# Fitting a minibinder to the helical face of acyl carrier protein

This site on bacterial acyl carrier protein posed a mixed chemical problem: exposed methionine, valine and isoleucine side chains lay among acidic and other polar groups. A binder had to cover the greasy surface while leaving the polar groups with either a partner or access to water.

Target sequence: MNNLEKYNKVFTETLEIGEDKLEGLTYQSIQTWDSVGHMSLIASLENAFDIMFDTMDVIDLSSYEKGKEILSKEEYGVDFNA

Starting minibinder, 63 residues: SSEKLKIVVPYLVKKLEKFEAENPESADFVQLTLRLLKEGSESYAAVGFLAQAFFDYVKKAAQ

Here is the predicted structure of the unmutated complex.
């Protein structure tokens, strides 16, 4: 499973939505992405990619697109273009 | 559900402790939040409120 497939699976399973809802998705724009859902999402991403987010990155991960940008940072090193 | 809280609560504790270690001036906020979390750890509403309070606090500290 490539990194994008893994990323999408974490979102769809954690937030209980289909892939068709991911583009443009933001924190609190759906009921399942509340603060508890956010912590669950962060924990699942850390486990899936074997990383530990800096605290500001946890806060800044406020959209589906932003999460890919954050994980792509050198310190996390996730490549979504492979 | 209680399954989601079982995952989230220990994780939130871990992030609060990491934040305190990196920001000792926030110790009063963190210790209060940790105490309230221990008391409310089985309440979705309480855990949700405390998680959001943590996010808001971190945002304000970064300004």
């Amino acid at each position: 499973m490539n990194n994008l497939e893994k990323y999408n699976k974490v979102f769809t399973e954690t937030l209980e939505i289909g892939e068709d809802k991911l583009e443009g998705l933001t924190y609190q724009s759906i009921q399942t992405w509340d603060s508890v859902g956010h912590m669950s999402l962060i924990a699942s991403l850390e486990n899936a990619f074997d990383i530990m987010f800096d605290t500001m990155d946890v806060i800044d991960l406020s959209s589906y697109e932003k999460g890919k940008e954050i994980l792509s940072k050198e310190e996390y090193g996730v490549d979504f273009n492979a | 559900s209680s399954e989601k809280l079982k995952i989230v609560v220990p994780y939130l504790v871990k992030k609060l402790e990491k934040f305190e270690a990196e920001n000792p001036e926030s110790a009063d906020f963190v210790q209060l939040t940790l105490r309230l979390l221990k008391e409310g750890s089985e309440s979705y509403a309480a855990v949700g409120f405390l998680a959001q309070a943590f996010f808001d606090y971190v945002k304000k500290a970064a300004q």

All structures and binding effects described here were computed, and none was measured.

In the starting model, binder helix 1 ran along the target from V36 to E46 and reached T55. Binder helix 3 crossed from target D34 and S35 to M56 and I59. Each step made one mutation in the incumbent, meaning the best-ranked binder up to that point.

## The contacts around target I59 and V36

Step 1, V58→Y, presumably made the binder inferior to the incumbent at binding the target. The valine on helix 3 had rested against target T55 and I59, and tyrosine kept both while adding M56. Elsewhere, binder K4 traded its contact with target V36 for a hydrogen bond to the T14 backbone, and binder F55 reached target V58. Binder K15 lost its salt bridge to target E46, and binder A51 left target S35. The larger ring may have shifted how the whole binder sat.

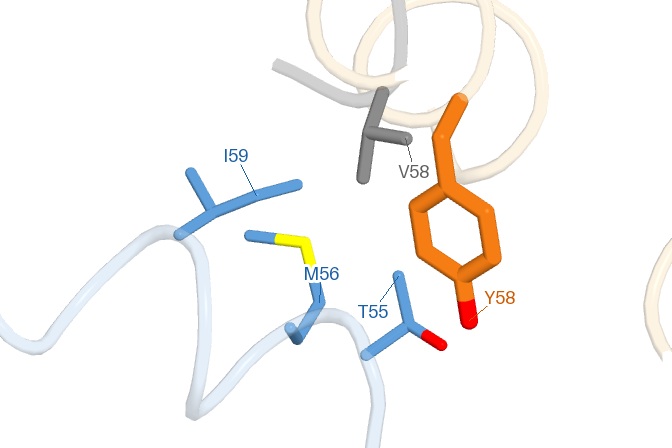
V58→Y beside target T55, M56 and I59, with the old side chain in gray, the new one in orange and target residues in blue. Here and below, any dashes link polar atoms that lie close in one sampled model; only those that persist from model to model count as bonds in the text.

Step 2, K4→A, was expected to weaken binding severely. The lysine, near the start of helix 1, had leaned on target V36, whereas the alanine variant could not be placed reliably on the target. Lysine offers a long hydrocarbon stem and a positive tip, and losing either could matter on this greasy, acidic surface.

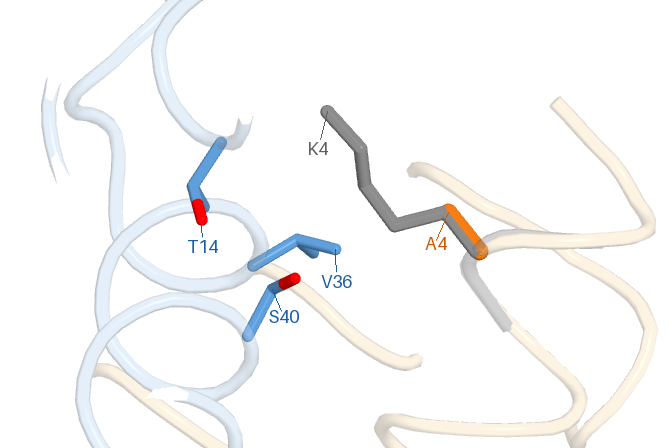
K4→A laid onto the earlier design's pose, with target T14, V36 and S40.

In step 3, V47→A made the predicted interaction much weaker than the incumbent's. This helix 3 valine had only grazed target V36, yet no dependable complex emerged without it. So faint a contact did not explain the loss, although the valine may have supported the binder's own fold.

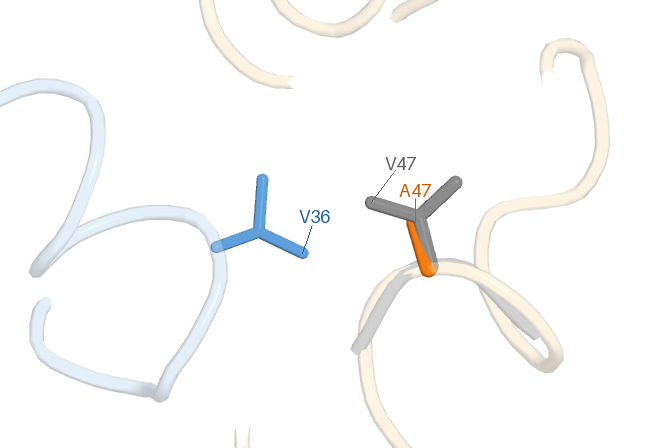
V47→A superimposed on the earlier design's pose, near target V36.

Step 4, Y44→N, was predicted to make the design bind far worse. The helix 3 tyrosine had hydrogen-bonded to target D34 while lying against D34 and V36. With asparagine, the binding mode became uncertain. An amide can also donate a hydrogen bond, but this one probably lacked the reach to replace the tyrosine.

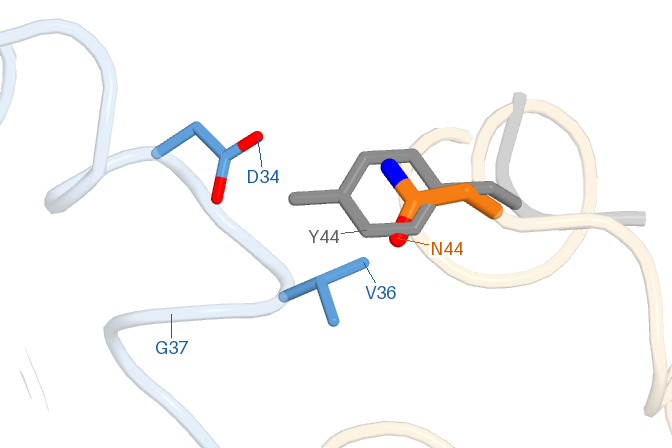
Y44→N with target D34, V36 and G37.

## The patch at target T55

For step 5, V58→F, the computed verdict was greatly weakened binding. Valine's fit against target T55 and I59 gave way to a complex too uncertain to interpret. Both aromatic replacements had now ranked below valine, suggesting that ring bulk was the trouble, with or without a hydroxyl.

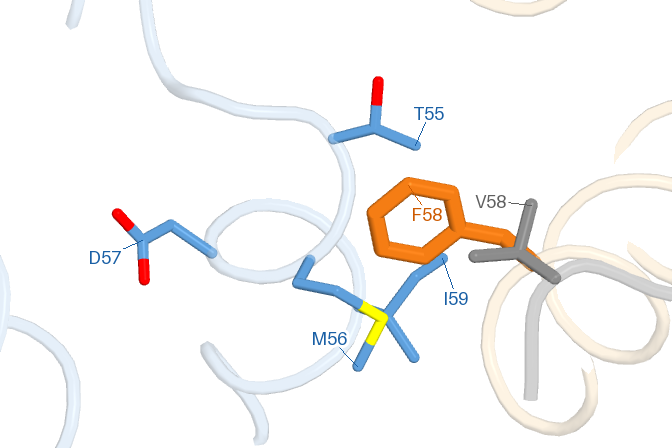
V58→F laid onto the earlier design's pose, with target T55, M56, D57 and I59.

The F19→H variant of step 6 dropped sharply in predicted affinity. Phenylalanine on helix 1 had covered target T55, and the histidine variant found no convincing placement. A smaller, more polar ring was plausibly a poorer cover for the nonpolar part of that threonine.

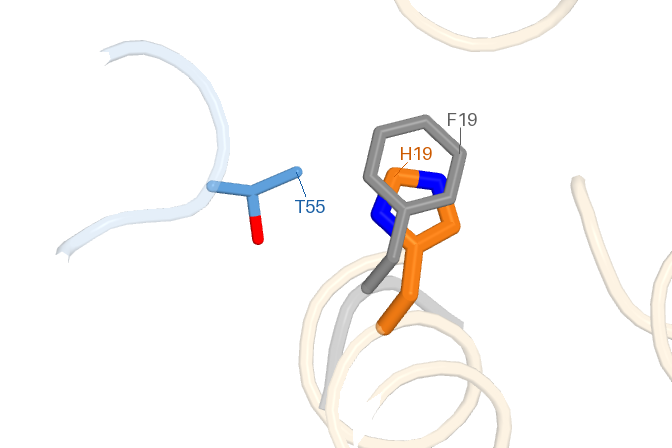
F19→H next to target T55.

## The polar groups of target Y27, Q28 and S35

Step 7, Q52→R, presumably left the binder far inferior to the incumbent. From the middle of helix 3, glutamine had hydrogen-bonded to target Y27 and Q28. Arginine yielded no trustworthy arrangement. It is longer and charged, and its side chain cannot accept hydrogen bonds as an amide does, any of which might have spoiled the fit.

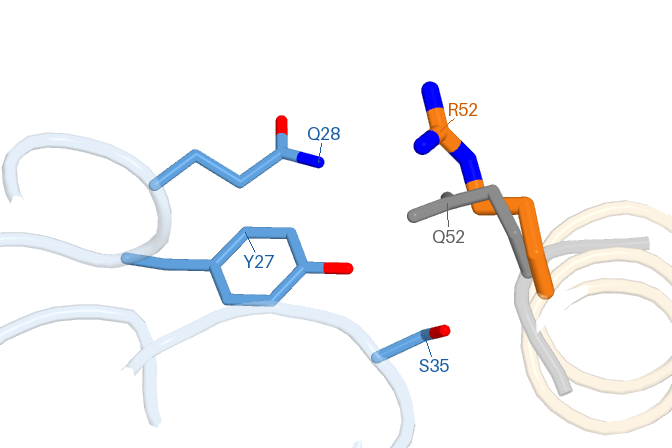
Q52→R with target Y27, Q28 and S35.

Step 8, Q52→Y, was expected to weaken binding drastically. Tyrosine gave up glutamine's hydrogen bonds and merely brushed target S35. Binder G48 and A51 also lost their hold on S35, and binder F55 separated from target Y27. Together with the arginine result, this suggested a polar site with little room for anything larger than glutamine.

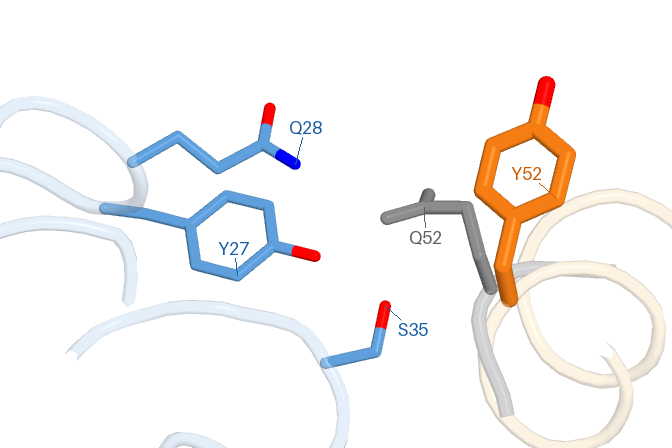
Q52→Y with target Y27, Q28 and S35.

In step 9, G48→T made the modelled interaction much weaker. The glycine had let the backbone of helix 3 hydrogen-bond directly to target S35, and with threonine the binder's position was unresolved. Such a bond needs a close approach, which a branched side chain probably obstructed. The starting design remained the incumbent.

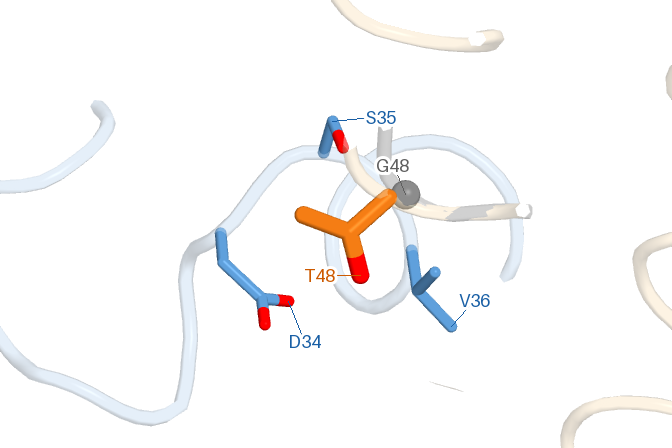
G48→T beside target D34, S35 and V36.

## The rim at target D34 and V36

Step 10, K4→R, was predicted to make the design bind better, and this variant became the incumbent. Arginine preserved lysine's contact with target V36 and added a salt bridge to D34, plus hydrogen bonds to the target backbone at T14 and T32. Its broad, positive guanidinium group can donate to several oxygens at once, which likely suited this rim of carbonyl and carboxylate groups.

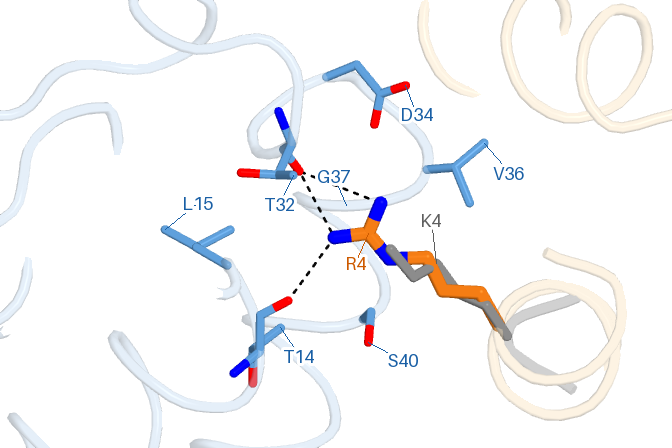
K4→R among target T14, T32, D34, V36 and S40.

For step 11, L5→V, the computed call was much weaker binding than the incumbent's. Both side chains only skimmed target V36, so the contacts offered no explanation. Valine is shorter and less favorable in helices than leucine, and it may have unsettled the start of helix 1.

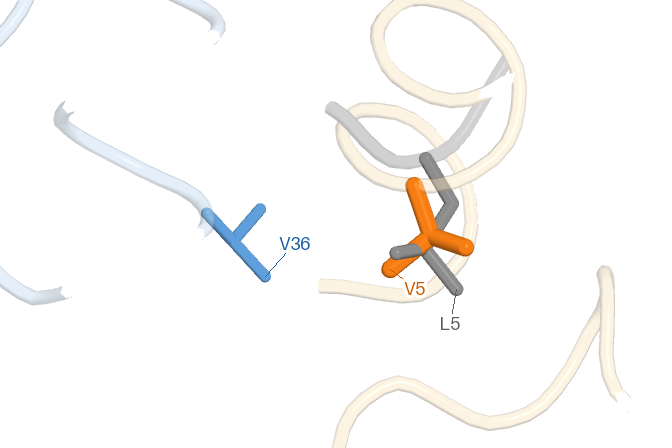
L5→V near target V36.

In step 12, the Y44→F variant's predicted affinity fell steeply. Tyrosine had lain against target D34 and V36, whereas phenylalanine gave no reliable bound structure. The mutation removed only the hydroxyl, which pointed to the hydrogen bond with D34. Given the asparagine result, the position seemed to need a donor held at the end of a long ring.

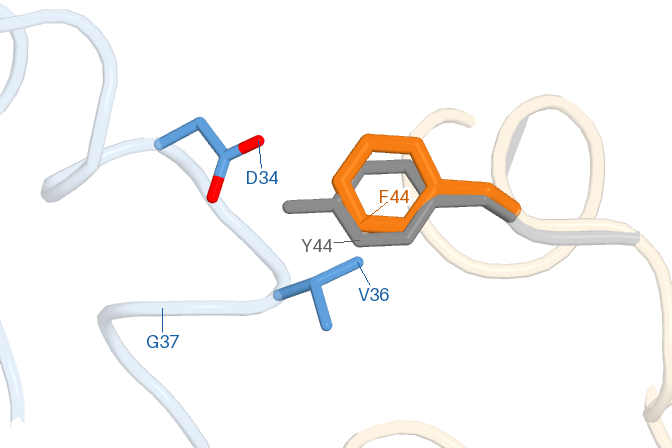
Y44→F laid onto the earlier design's pose, with target D34, V36 and G37.

## The edge at target E46, and binder helix 2

Step 13, Y11→H, presumably made the binder far superior to the incumbent, and it was carried forward alongside R4. The helix 1 tyrosine had touched target M39, I42, A43 and E46 and hydrogen-bonded to E46. Histidine kept just the A43 contact and the E46 hydrogen bond. The contacts alone did not explain the gain, though a smaller side chain may have let the helix settle more comfortably.

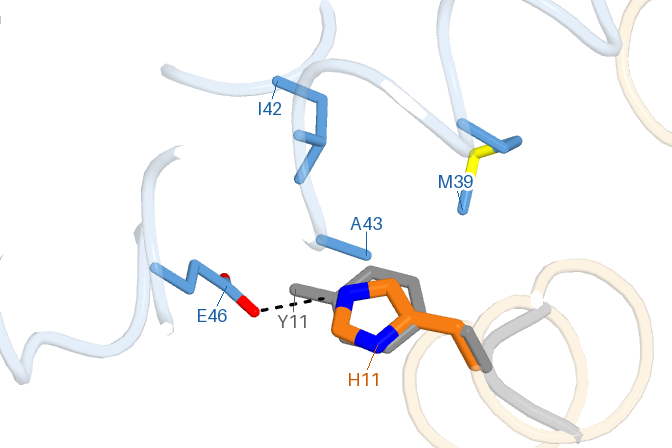
Y11→H facing target M39, I42, A43 and E46.

Step 14, G40→N, was expected to leave binding about as it was, so glycine stayed. Neither residue at this helix 2 position made a lasting contact with the target, which fitted the neutral result. A hydrogen bond from binder Q52 to target Q28 reappeared in the variant without an evident benefit.

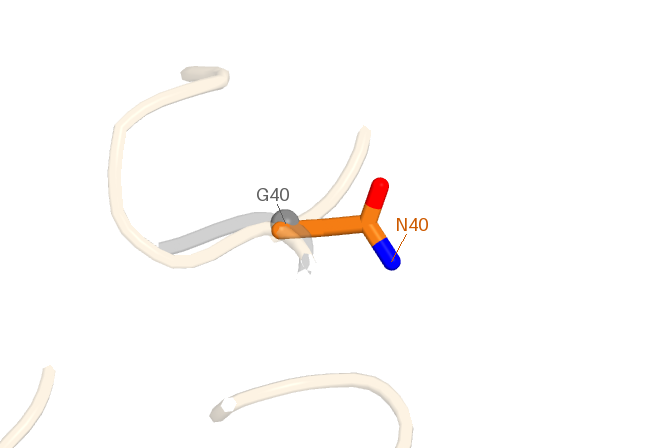
G40→N, with no target residue close enough to be drawn.

In step 15, H11→E made the predicted interaction neither clearly stronger nor weaker, and histidine was retained. Glutamate touched target M39 and A43 but replaced the hydrogen bond to E46 with a nearby like charge. Binder K15 also gained a contact with target V58. The added packing may have offset the repulsion, or the hydrogen bond may have been worth little. Across tyrosine, histidine and glutamate, modest size tracked the ranking better than bonding to E46 did.

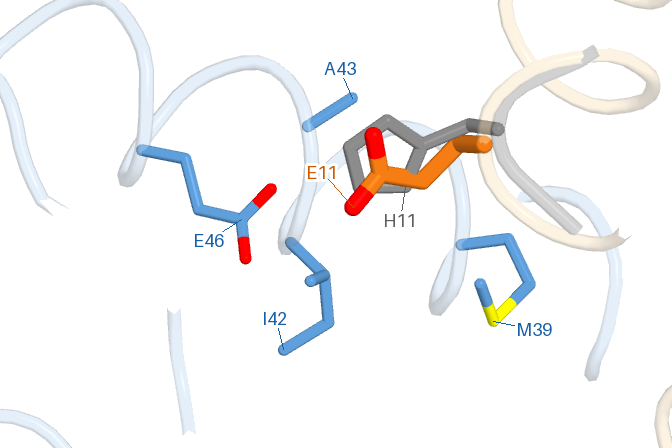
H11→E facing target M39, I42, A43 and E46.

## The hydrophobic surface between target I59 and M39

Step 16, K59→R, was predicted to make the design bind much the same, and it was not adopted. Both helix 3 side chains lay against target I59, probably through their hydrocarbon stems. Unlike at binder position 4, arginine found no new polar partner here.

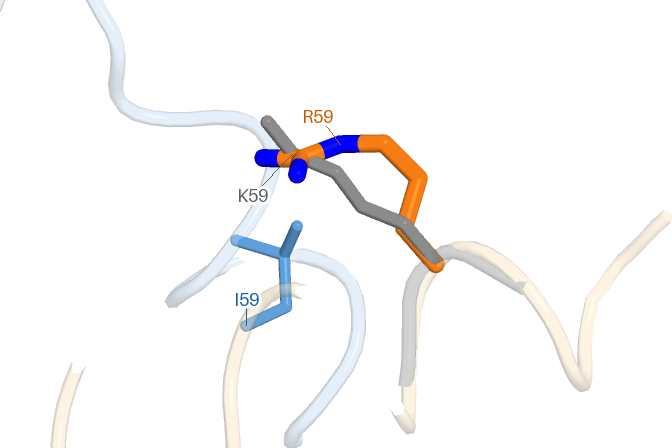
K59→R beside target I59.

For step 17, V8→Q, the computed call was roughly unchanged binding, and the incumbent stood. The helix 1 valine had nestled among target V36, M39 and S40, while glutamine made no persistent contact. However, the binder adopted a different pose, so the tie did not show that the original interface could accept a polar residue here.

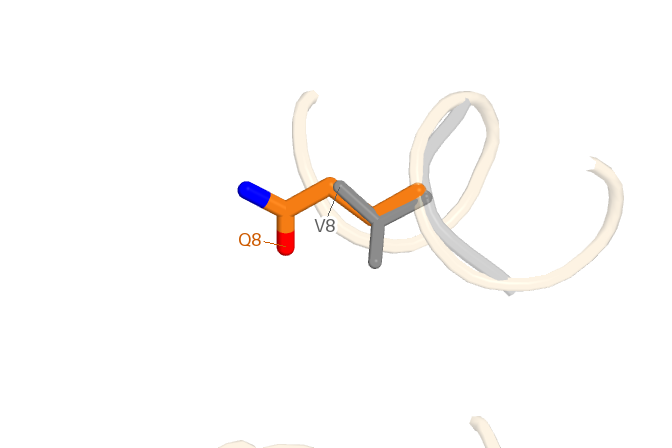
V8→Q with the old binder laid onto the new pose and no target residue close enough to be drawn.

In step 18, the L12→A variant's predicted affinity decreased greatly. Leucine on helix 1 had pressed against target M39, which alanine could scarcely reach. The truncation probably left a gap beside the methionine and may also have loosened the binder's core.

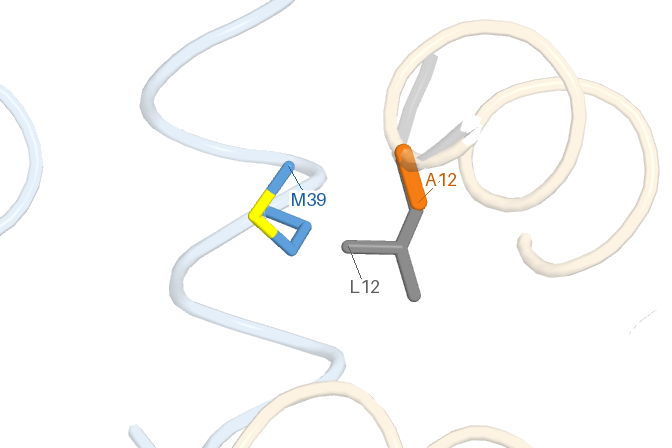
L12→A next to target M39.

Step 19, F55→M, presumably left the binder on par with the incumbent, so phenylalanine stayed. From helix 3, its ring had spanned target Y27, S35, H38, M39 and I59. Methionine kept S35, H38 and I59, and binder L12 lost its contact with target M39. Meanwhile, binder R4 regained its bonds to target T32 and D34, and binder H11 reached target I42. A flexible hydrophobic side chain seemed adequate, perhaps helped by those adjustments.

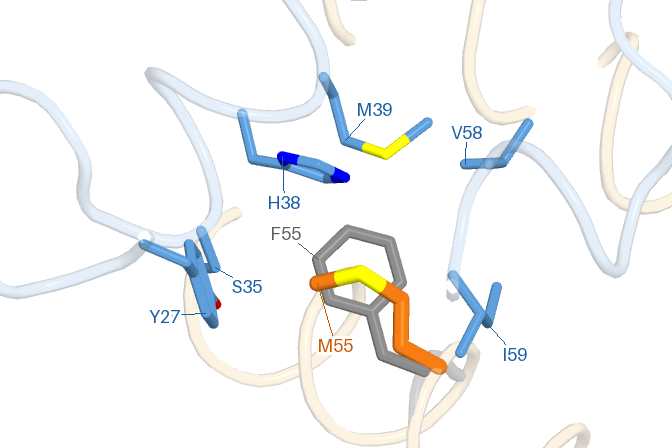
F55→M among target Y27, S35, H38, M39, V58 and I59.

## The interface as a whole

The best design combined K4→R and Y11→H and was predicted to bind far better than the start.

Final sequence: SSERLKIVVPHLVKKLEKFEAENPESADFVQLTLRLLKEGSESYAAVGFLAQAFFDYVKKAAQ

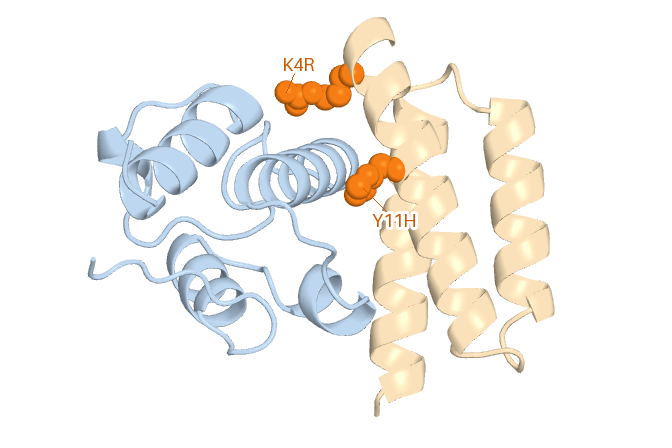
The final complex, with the target in pale blue, the binder in pale orange and the side chains from K4→R and Y11→H as orange spheres.

On binder helix 1, the predictions favored arginine at position 4 and a side chain smaller than tyrosine at position 11. In the final model, R4 lay against target V36 and S40 and bonded to the T14 backbone, while its links to T32 and D34 came and went between models. Substantial hydrophobic residues were preferred at binder L12 and F19, over target M39 and T55. Binder V8 sat beside target M39, and binder K15 paired with target E46, though K15 was never varied.

On helix 3, the predictions favored precise polar contacts: tyrosine at 44 for target D34, glycine at 48 for a close approach to target S35, and glutamine at 52 for target Y27. Valine was preferred at binder positions 47 and 58. There was more freedom at 55, which took phenylalanine or methionine, and at 59, which took lysine or arginine.

The changes to avoid, by these predictions, were adding bulk at binder positions 48, 52 or 58, trimming the side chains at 4, 5, 12 or 47, putting a polar ring at 19, and removing the hydroxyl at 44.